Substitutions in a Nanobody Designed Against the ParE Protein of Duganella

The surface covered by this nanobody lay on ParE, a plasmid stabilization system protein from Duganella. It comprised a helix and the loop following it, a short helical segment bearing an arginine and a histidine, and a loop near the end of the chain. All structures and binding outcomes described here were computed, not measured.

Target sequence: MARIELMPEALDDLDRIVNHLVQSKAVNIPKKIAEIQQAISVLQTSPRIGHAISNDKRELLIGQRRHGYVAVYSYLADIDCVFVLTIQSQRQQR

Starting nanobody: QVQLQESGGGLVQAGGSLRLSCAASGSSIEYKDMDWDRQAPGKQRELVATIDVQDRTNYADSVKGRFTISRDNAKNTVYLQMNSLKPEDTAVYYCNALDFQIPDGDKEYWGQGTQVTVSS

Modelled complex:
């Protein structure tokens, strides 16, 4: 199974997602965060499941379209490691 | 729960400006993310601009620098200022609210849309 590393920017992104959910008075915040983490864990067995956006980066779609998130990640096959670079809401994606 | 009504659309010449308004009723937009989308004839609906609860904004590349989204929570209204309009901006513009306070998942609400027509 591939190792998953969340890079510093992705950790900051998770903090921003939590803060946004708090400010939105969202219900069930721990469940929403667990769903993001569980979706990312799929990369352990399927590191190439995300849509390729460049030679070295892929996008993993998490949750429902406009309500969901996008994780941008790199997979280095030589060391069997996934580096999660960013996690952003799809409403903020270009 | 929340009803959205767009206004401010119309016919304008290329290079002109319009300001769209989205008046909300039924509940406050204070804790909702708000969007403007548009749909041109024969095309898929596309996201134009977003403003979140913390007033962070994002824009489609095709409108950056020309369009500005803003919100006024006291008036329960979201605006889209559209400058330097092009014929390609011709579309029905829709307001959208995303409500995170729904127990079974987030809920989207849509307005009826307002027509913007930009003539050359």
């Amino acid at each position: 199974m591939a190792r998953i590393e969340l890079m510093p920017e992705a950790l900051d992104d998770l903090d921003r997602i939590v803060n946004h959910l708090v400010q939105s008075k969202a219900v069930n915040i721990p469940k929403k965060i667990a769903e993001i983490q569980q979706a990312i864990s799929v990369l352990q067995t399927s590191p190439r499941i995300g849509h390729a956006i460049s030679n070295d980066k892929r996008e993993l779609l998490i949750g429902q379209r406009r309500h969901g998130y996008v994780a941008v990640y790199s997979y280095l096959a030589d060391i069997d490691c996934v580096f999660v670079l960013t996690i952003q809401s799809q409403r903020q994606q270009r | 729960q929340v009803q959205l009504q767009e206004s401010g659309g119309g016919l304008v010449q290329a290079g002109g400006s319009l300001r769209l308004s989205c008046a909300a009723s039924g509940s406050s937009i204070e804790y909702k993310d708000m969007d403007w989308d548009r749909q041109a004839p024969g095309k898929q609906r596309e996201l134009v601009a977003t403003i979140d609860v913390q007033d962070r904004t994002n824009y489609a590349d095709s409108v950056k620098g020309r369009f500005t989204i803003s919100r006024d929570n006291a008036k329960n209204t979201v605006y889209l200022q559209m400058n330097s309009l092009k014929p390609e901006d011709t579309a029905v513009y829709y307001c959208n609210a995303l409500d995170f306070q729904i127990p079974d998942g987030d809920k989207e609400y849509w307005g009826q849309g307002t027509q913007v027509t930009v003539s050359s």

Residues are numbered sequentially along each chain, without an antibody numbering scheme. Substitutions always refer to the binder, and ParE residues are marked as the target's. Each step was made on the working design, the best obtained up to that point, and compared with it.

Step 1. Y31H + D55G + R56I + E108D probably left the binder holding the target more tightly. In CDR1, H31 kept the tyrosine's packing against target S24 and K25 and added a hydrogen bond to the backbone of target Q23. In CDR2, R56I removed a positive charge near target R16, plausibly relieving repulsion, while position 55 made no lasting contact in either form. The shorter D108 in CDR3 gave up salt bridges to target R66 and R91 but hydrogen-bonded to target H67. No single substitution could be credited, and all four entered the working design.

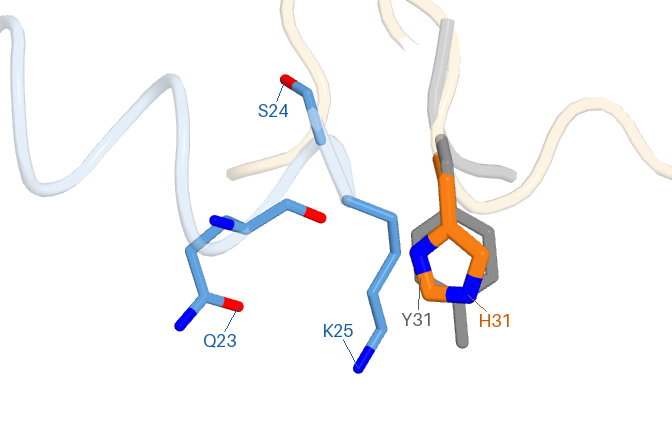
Y31H beside target Q23, S24 and K25, with the old side chain in gray, the new one in orange and target residues in blue. Throughout, dashed lines are the polar contacts of just the one model drawn; only those that persist from model to model count as bonds in the text.

Step 2. For V53I + N96F + P103A + D108Y, the computed result was much weaker binding. I53 packed against target Q23 and S24 as valine had, F96 lay against target R66, and the backbone of A103 hydrogen-bonded to target N28. However, Y108 lost the hydrogen bond to target H67, and binder H31 lost its bond to target Q23. Two aromatic rings may have suited this charged patch poorly. The set was discarded.

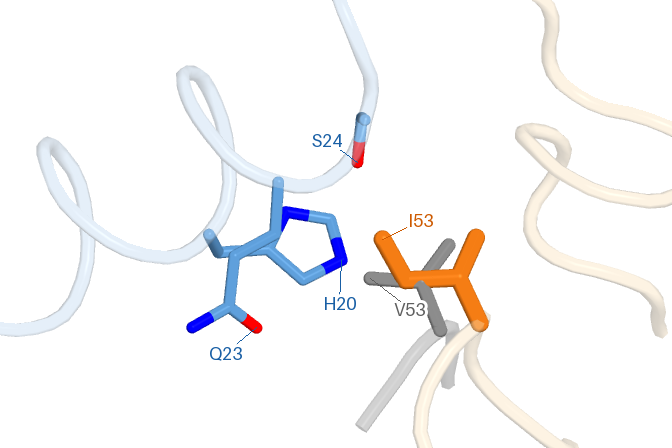
V53I with target H20, Q23 and S24.

Step 3. The I51E variant was predicted to bind about as well as the working design. The CDR2 isoleucine had only grazed target R91, and the glutamate formed no lasting contact, so a charge complementary to the arginine went unused. I51 was retained.

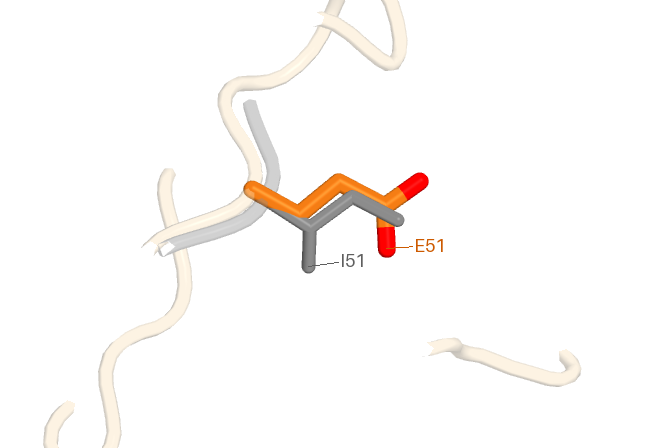
I51E, with no target residue near enough to be drawn.

Step 4. One would have expected the D104E variant to bind more tightly than the working design. Neither acid made steady contact from this CDR3 position, so direct contacts did not explain the gain. Elsewhere, binder D108 formed a salt bridge with target R66 and binder L98 packed against target R91, while binder D33 lost its hold on that arginine. A small adjustment of the loop was a possible cause. E104 was carried forward.

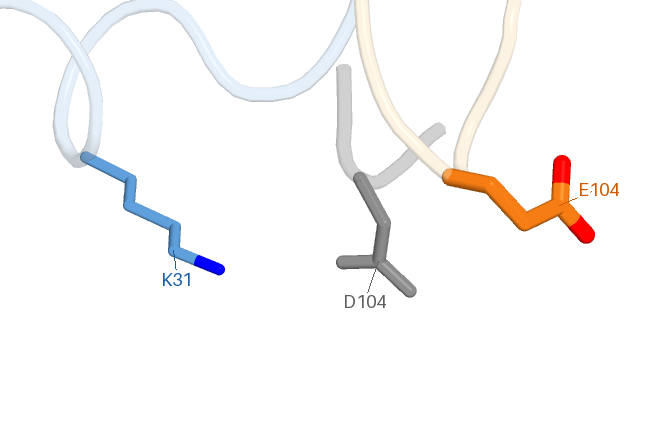
D104E with target K31.

Step 5. For H31L + L98T + F100S + D106P, predicted affinity declined sharply. F100 in CDR3 had packed against target H20, L21, S24 and A26 and formed a backbone hydrogen bond with target V27; serine kept only the contact with A26. L31 lost target S24, T98 lost target R91, and P106 could not preserve the salt bridge to target K32. With so much removed at once, the cost could not be apportioned. None was kept.

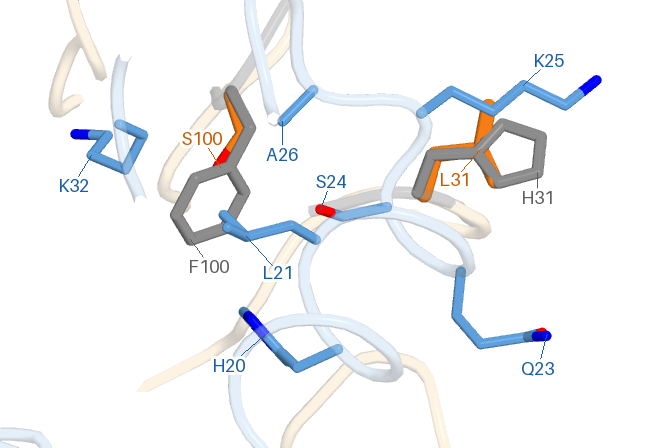
F100S and H31L with target H20, L21, Q23, S24, K25, A26 and K32.

Step 6. Q54R + P103L probably loosened the binder's hold on the target. R54 in CDR2 reached target H20 as well as Q23, and L103 in CDR3 packed against target V27, which proline had only brushed. These added contacts did not account for the decline. An extra positive charge facing a basic surface, or a loop deprived of proline's rigidity, might have been responsible. Both were dropped.

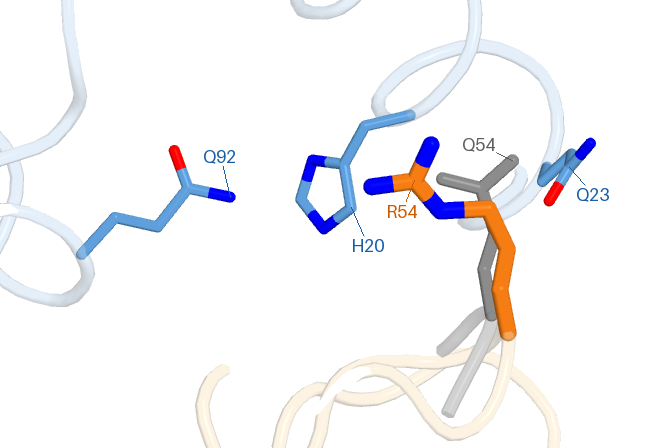
Q54R with target H20, Q23 and Q92.

Step 7. The computation for D52N + F100P indicated far weaker binding. The complex could not be placed with confidence, so no new contacts could be read. D52 had packed against target H20, and F100 had bonded backbone to backbone with target V27. Proline lacks both an aromatic ring and a backbone NH, making it the likelier culprit, though this remained an inference. The pair was rejected.

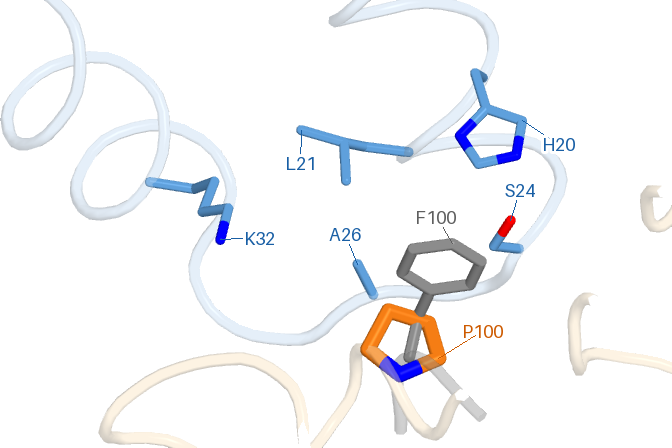
F100P with target H20, L21, S24, A26 and K32.

Step 8. The D33Q + M34L + Y59N + F100L variant was modelled as binding much more weakly than the working design. Q33 in CDR1 preserved the hydrogen bond to target H20, and positions 34 and 59 lost only marginal contacts. L100 kept the backbone bond to target V27 and the packing on A26, but no longer reached target H20, L21 or S24. This suggested that a smaller hydrophobic side chain could not replace the ring. The working design stood.

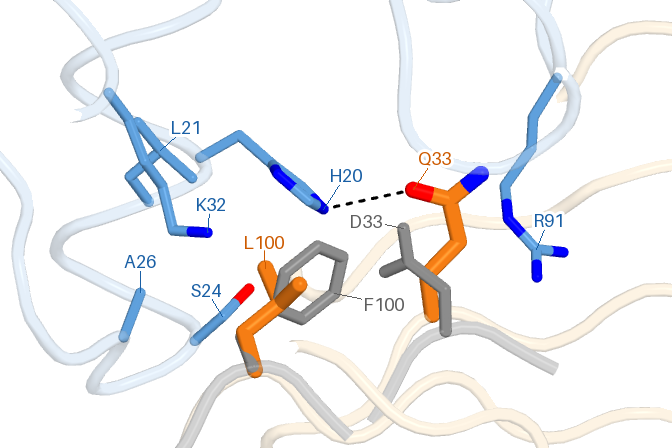
F100L and D33Q with target H20, L21, S24, A26, K32 and R91.

Step 9. The D108G variant would have been expected to bind more weakly. The aspartate had formed a salt bridge with target R66 and had both hydrogen-bonded to and packed against target H67. Glycine did none of this, and a restored salt bridge between binder D33 and target R91 did not compensate. Made alone, the substitution gave direct support for the value of D108, which stayed.

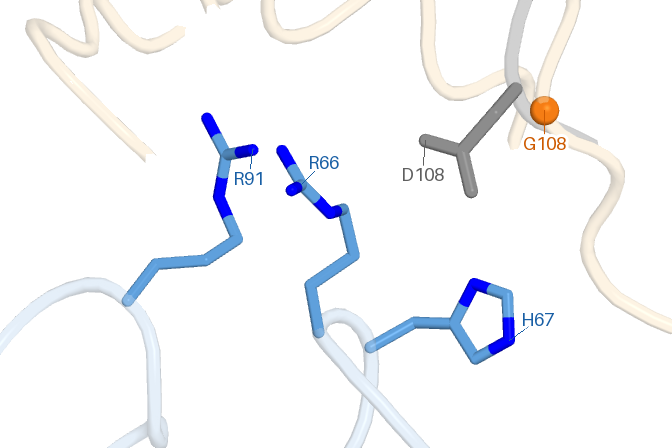
D108G with target R66, H67 and R91.

Step 10. With Q101W, computed affinity fell steeply. Tryptophan packed against target K25 just as glutamine had, so its bulk reached no new partner. Farther along CDR3, binder D108 lost its salt bridge to target R66 and its packing against H67. The large ring may have shifted the loop as a whole. Q101 was kept.

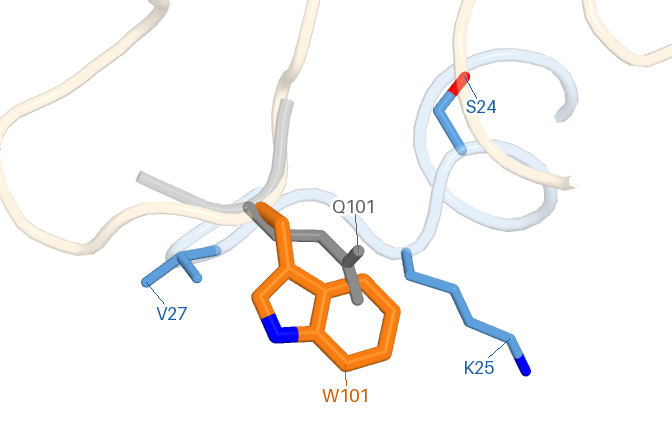
Q101W with target S24, K25 and V27.

Step 11. L98Y + P103L probably weakened binding greatly. Leucine 98 had touched both target H67 and R91, whereas tyrosine kept only H67. L103 again packed against target V27, but binder D106 lost its salt bridge to target K32 and binder D33 its packing against target H20. P103L had also appeared in the smaller decline of step 6, so the tyrosine could not take all the blame. Neither was adopted.

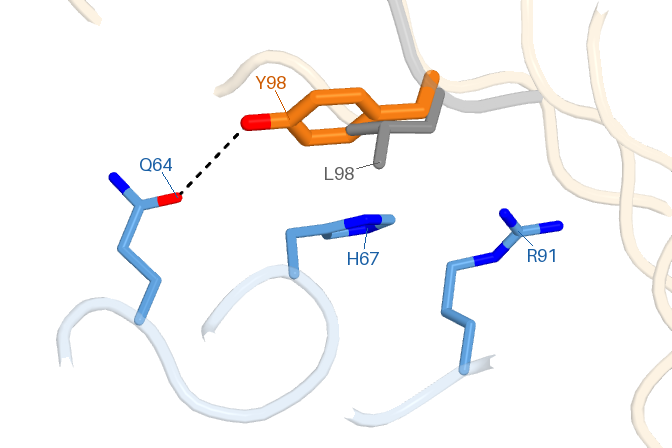
L98Y with target Q64, H67 and R91.

Step 12. T50I + V53P + D106E + D108A gave much weaker computed binding. Three substitutions looked harmless in their contacts: I50 packed against target R91, P53 stayed against target Q23 and S24, and E106 kept the salt bridge to target K32. A108, however, lost the polar bonds to target R66 and H67, and framework residue W110 came away from that arginine. This agreed with step 9, although the larger drop hinted at further costs, perhaps from proline constraining CDR2. All four were set aside.

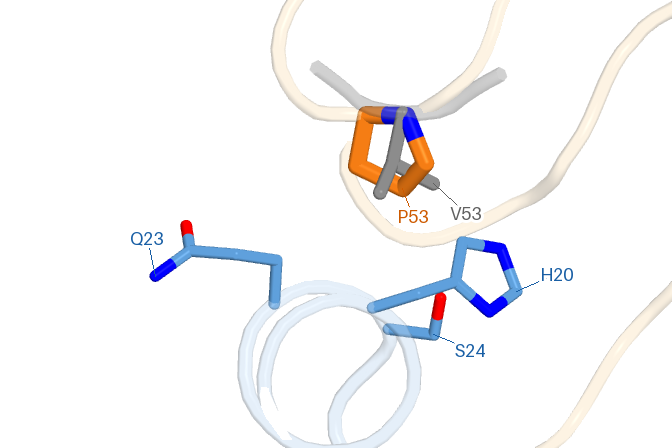
V53P with target H20, Q23 and S24.

Step 13. The predicted binding of the L98Q variant was weaker than that of the working design. Glutamine remained against target H67 but lost target R91, as threonine and tyrosine had. Leucine's branched, nonpolar side chain apparently spanned the two better than the smaller, larger or more polar alternatives. L98 remained.

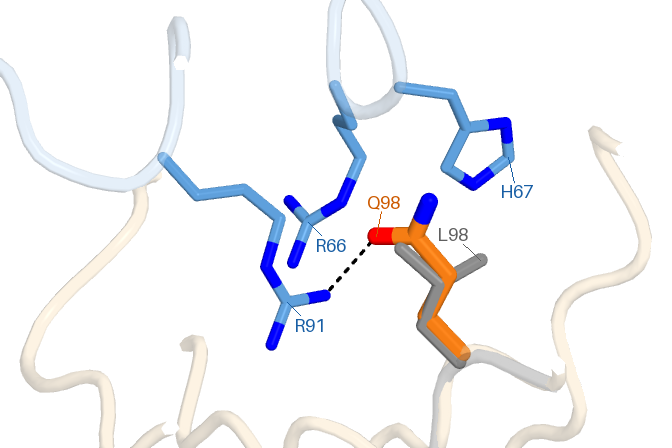
L98Q with target R66, H67 and R91.

Step 14. One would have expected V53Y to bind far more weakly. Valine had sat against target Q23 and S24; tyrosine left S24 and lay against target H20 and Q23. Binder D33 and D52 both lost their packing on that histidine, and binder Q54 lost target Q23. The ring seemed to crowd out its neighbours, and two new backbone hydrogen bonds from CDR3 did not make up the loss. V53 was retained.

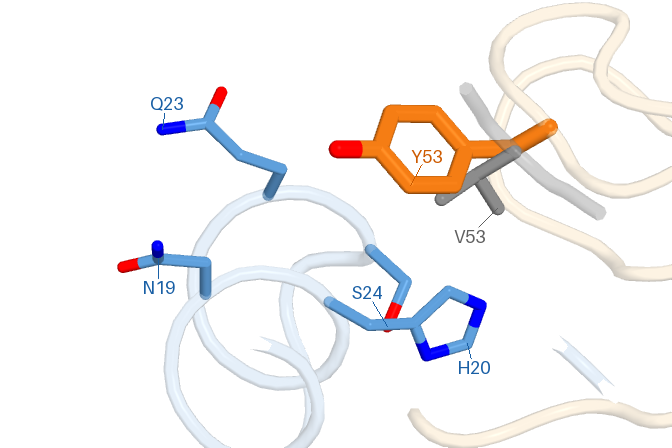
V53Y with target N19, H20, Q23 and S24.

Step 15. For D52L + N58D + Y59F + F100L, modelled affinity dropped markedly. L52 scarcely reached target H20, D58 lost the asparagine's hydrogen bond to the backbone of target Q92, and F59 made no lasting contact. As in step 8, L100 lost target H20, L21 and S24. Binder D108 also lost its salt bridge to target R66. Contacts thus thinned across the site, and the variant was discarded.

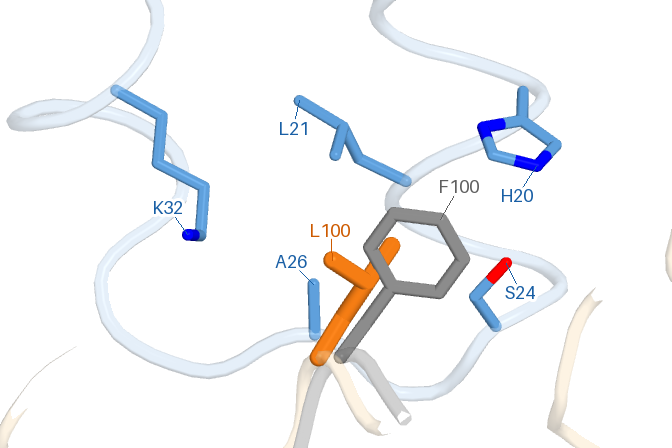
F100L with target H20, L21, S24, A26 and K32.

Step 16. D35N + Q54M probably tightened binding. In CDR1, N35 gave up salt bridges to target R66 and R91, while binder D33 formed one with R91 and binder N58 gained a hydrogen bond to the backbone of target Q93. M54 packed against target H20 as well as Q23, matching the reach of arginine in step 6 without its charge. Neutralizing position 35 may have eased crowding among the binder's acids, but neither substitution was tested alone. Both were kept.

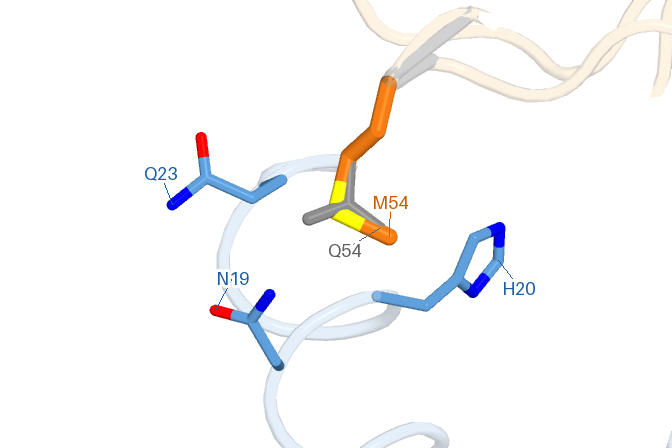
Q54M with target N19, H20 and Q23.

The design from step 16 was the best overall, carrying Y31H + D35N + Q54M + D55G + R56I + D104E + E108D. Its interface was modelled with confidence, and it was predicted to bind far more tightly than the starting nanobody.

Final nanobody: QVQLQESGGGLVQAGGSLRLSCAASGSSIEHKDMNWDRQAPGKQRELVATIDVMGITNYADSVKGRFTISRDNAKNTVYLQMNSLKPEDTAVYYCNALDFQIPEGDKDYWGQGTQVTVSS

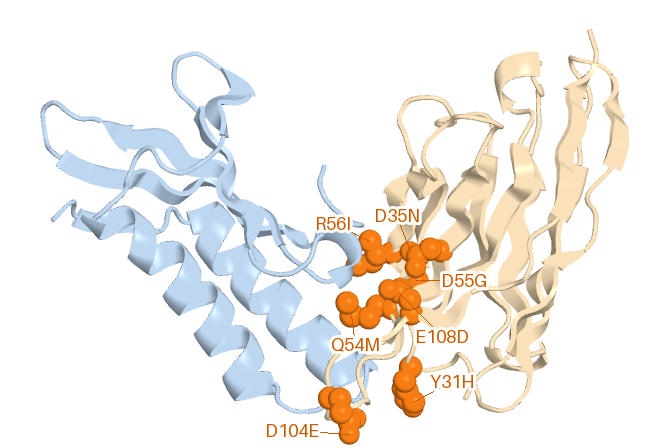
The final complex, with the target in pale blue, the binder in pale orange and side chains that differ from the start as orange spheres.

Along the target's helix and loop from H20 to V27, the predictions favored phenylalanine at binder position 100, with its backbone bonded to target V27. Every variant lacking it fared far worse, although it was never replaced alone. Around it they favored a compact valine at 53 and glutamine at 101, where large aromatic residues were each costly. Histidine at 31 and methionine at 54 also suited this surface, though both arrived with other substitutions.

At the target's basic residues, the predictions favored well-placed acids: binder D108 for target R66 and H67, supported in the final model by binder D37 at target R66, binder D33 at target R91 and binder D106 at target K32. Not every salt bridge was needed, since those of binder D35 were lost in an improved design. Leucine at 98 was preferred between target H67 and R91, and asparagine at 58 bonded to the backbone of the target's terminal loop. The changes to avoid were removing the acid at 108, replacing the leucine at 98, adding bulky rings at 53 or 101 and, less certainly, losing the ring at 100 or placing positive charge at 54 or 56.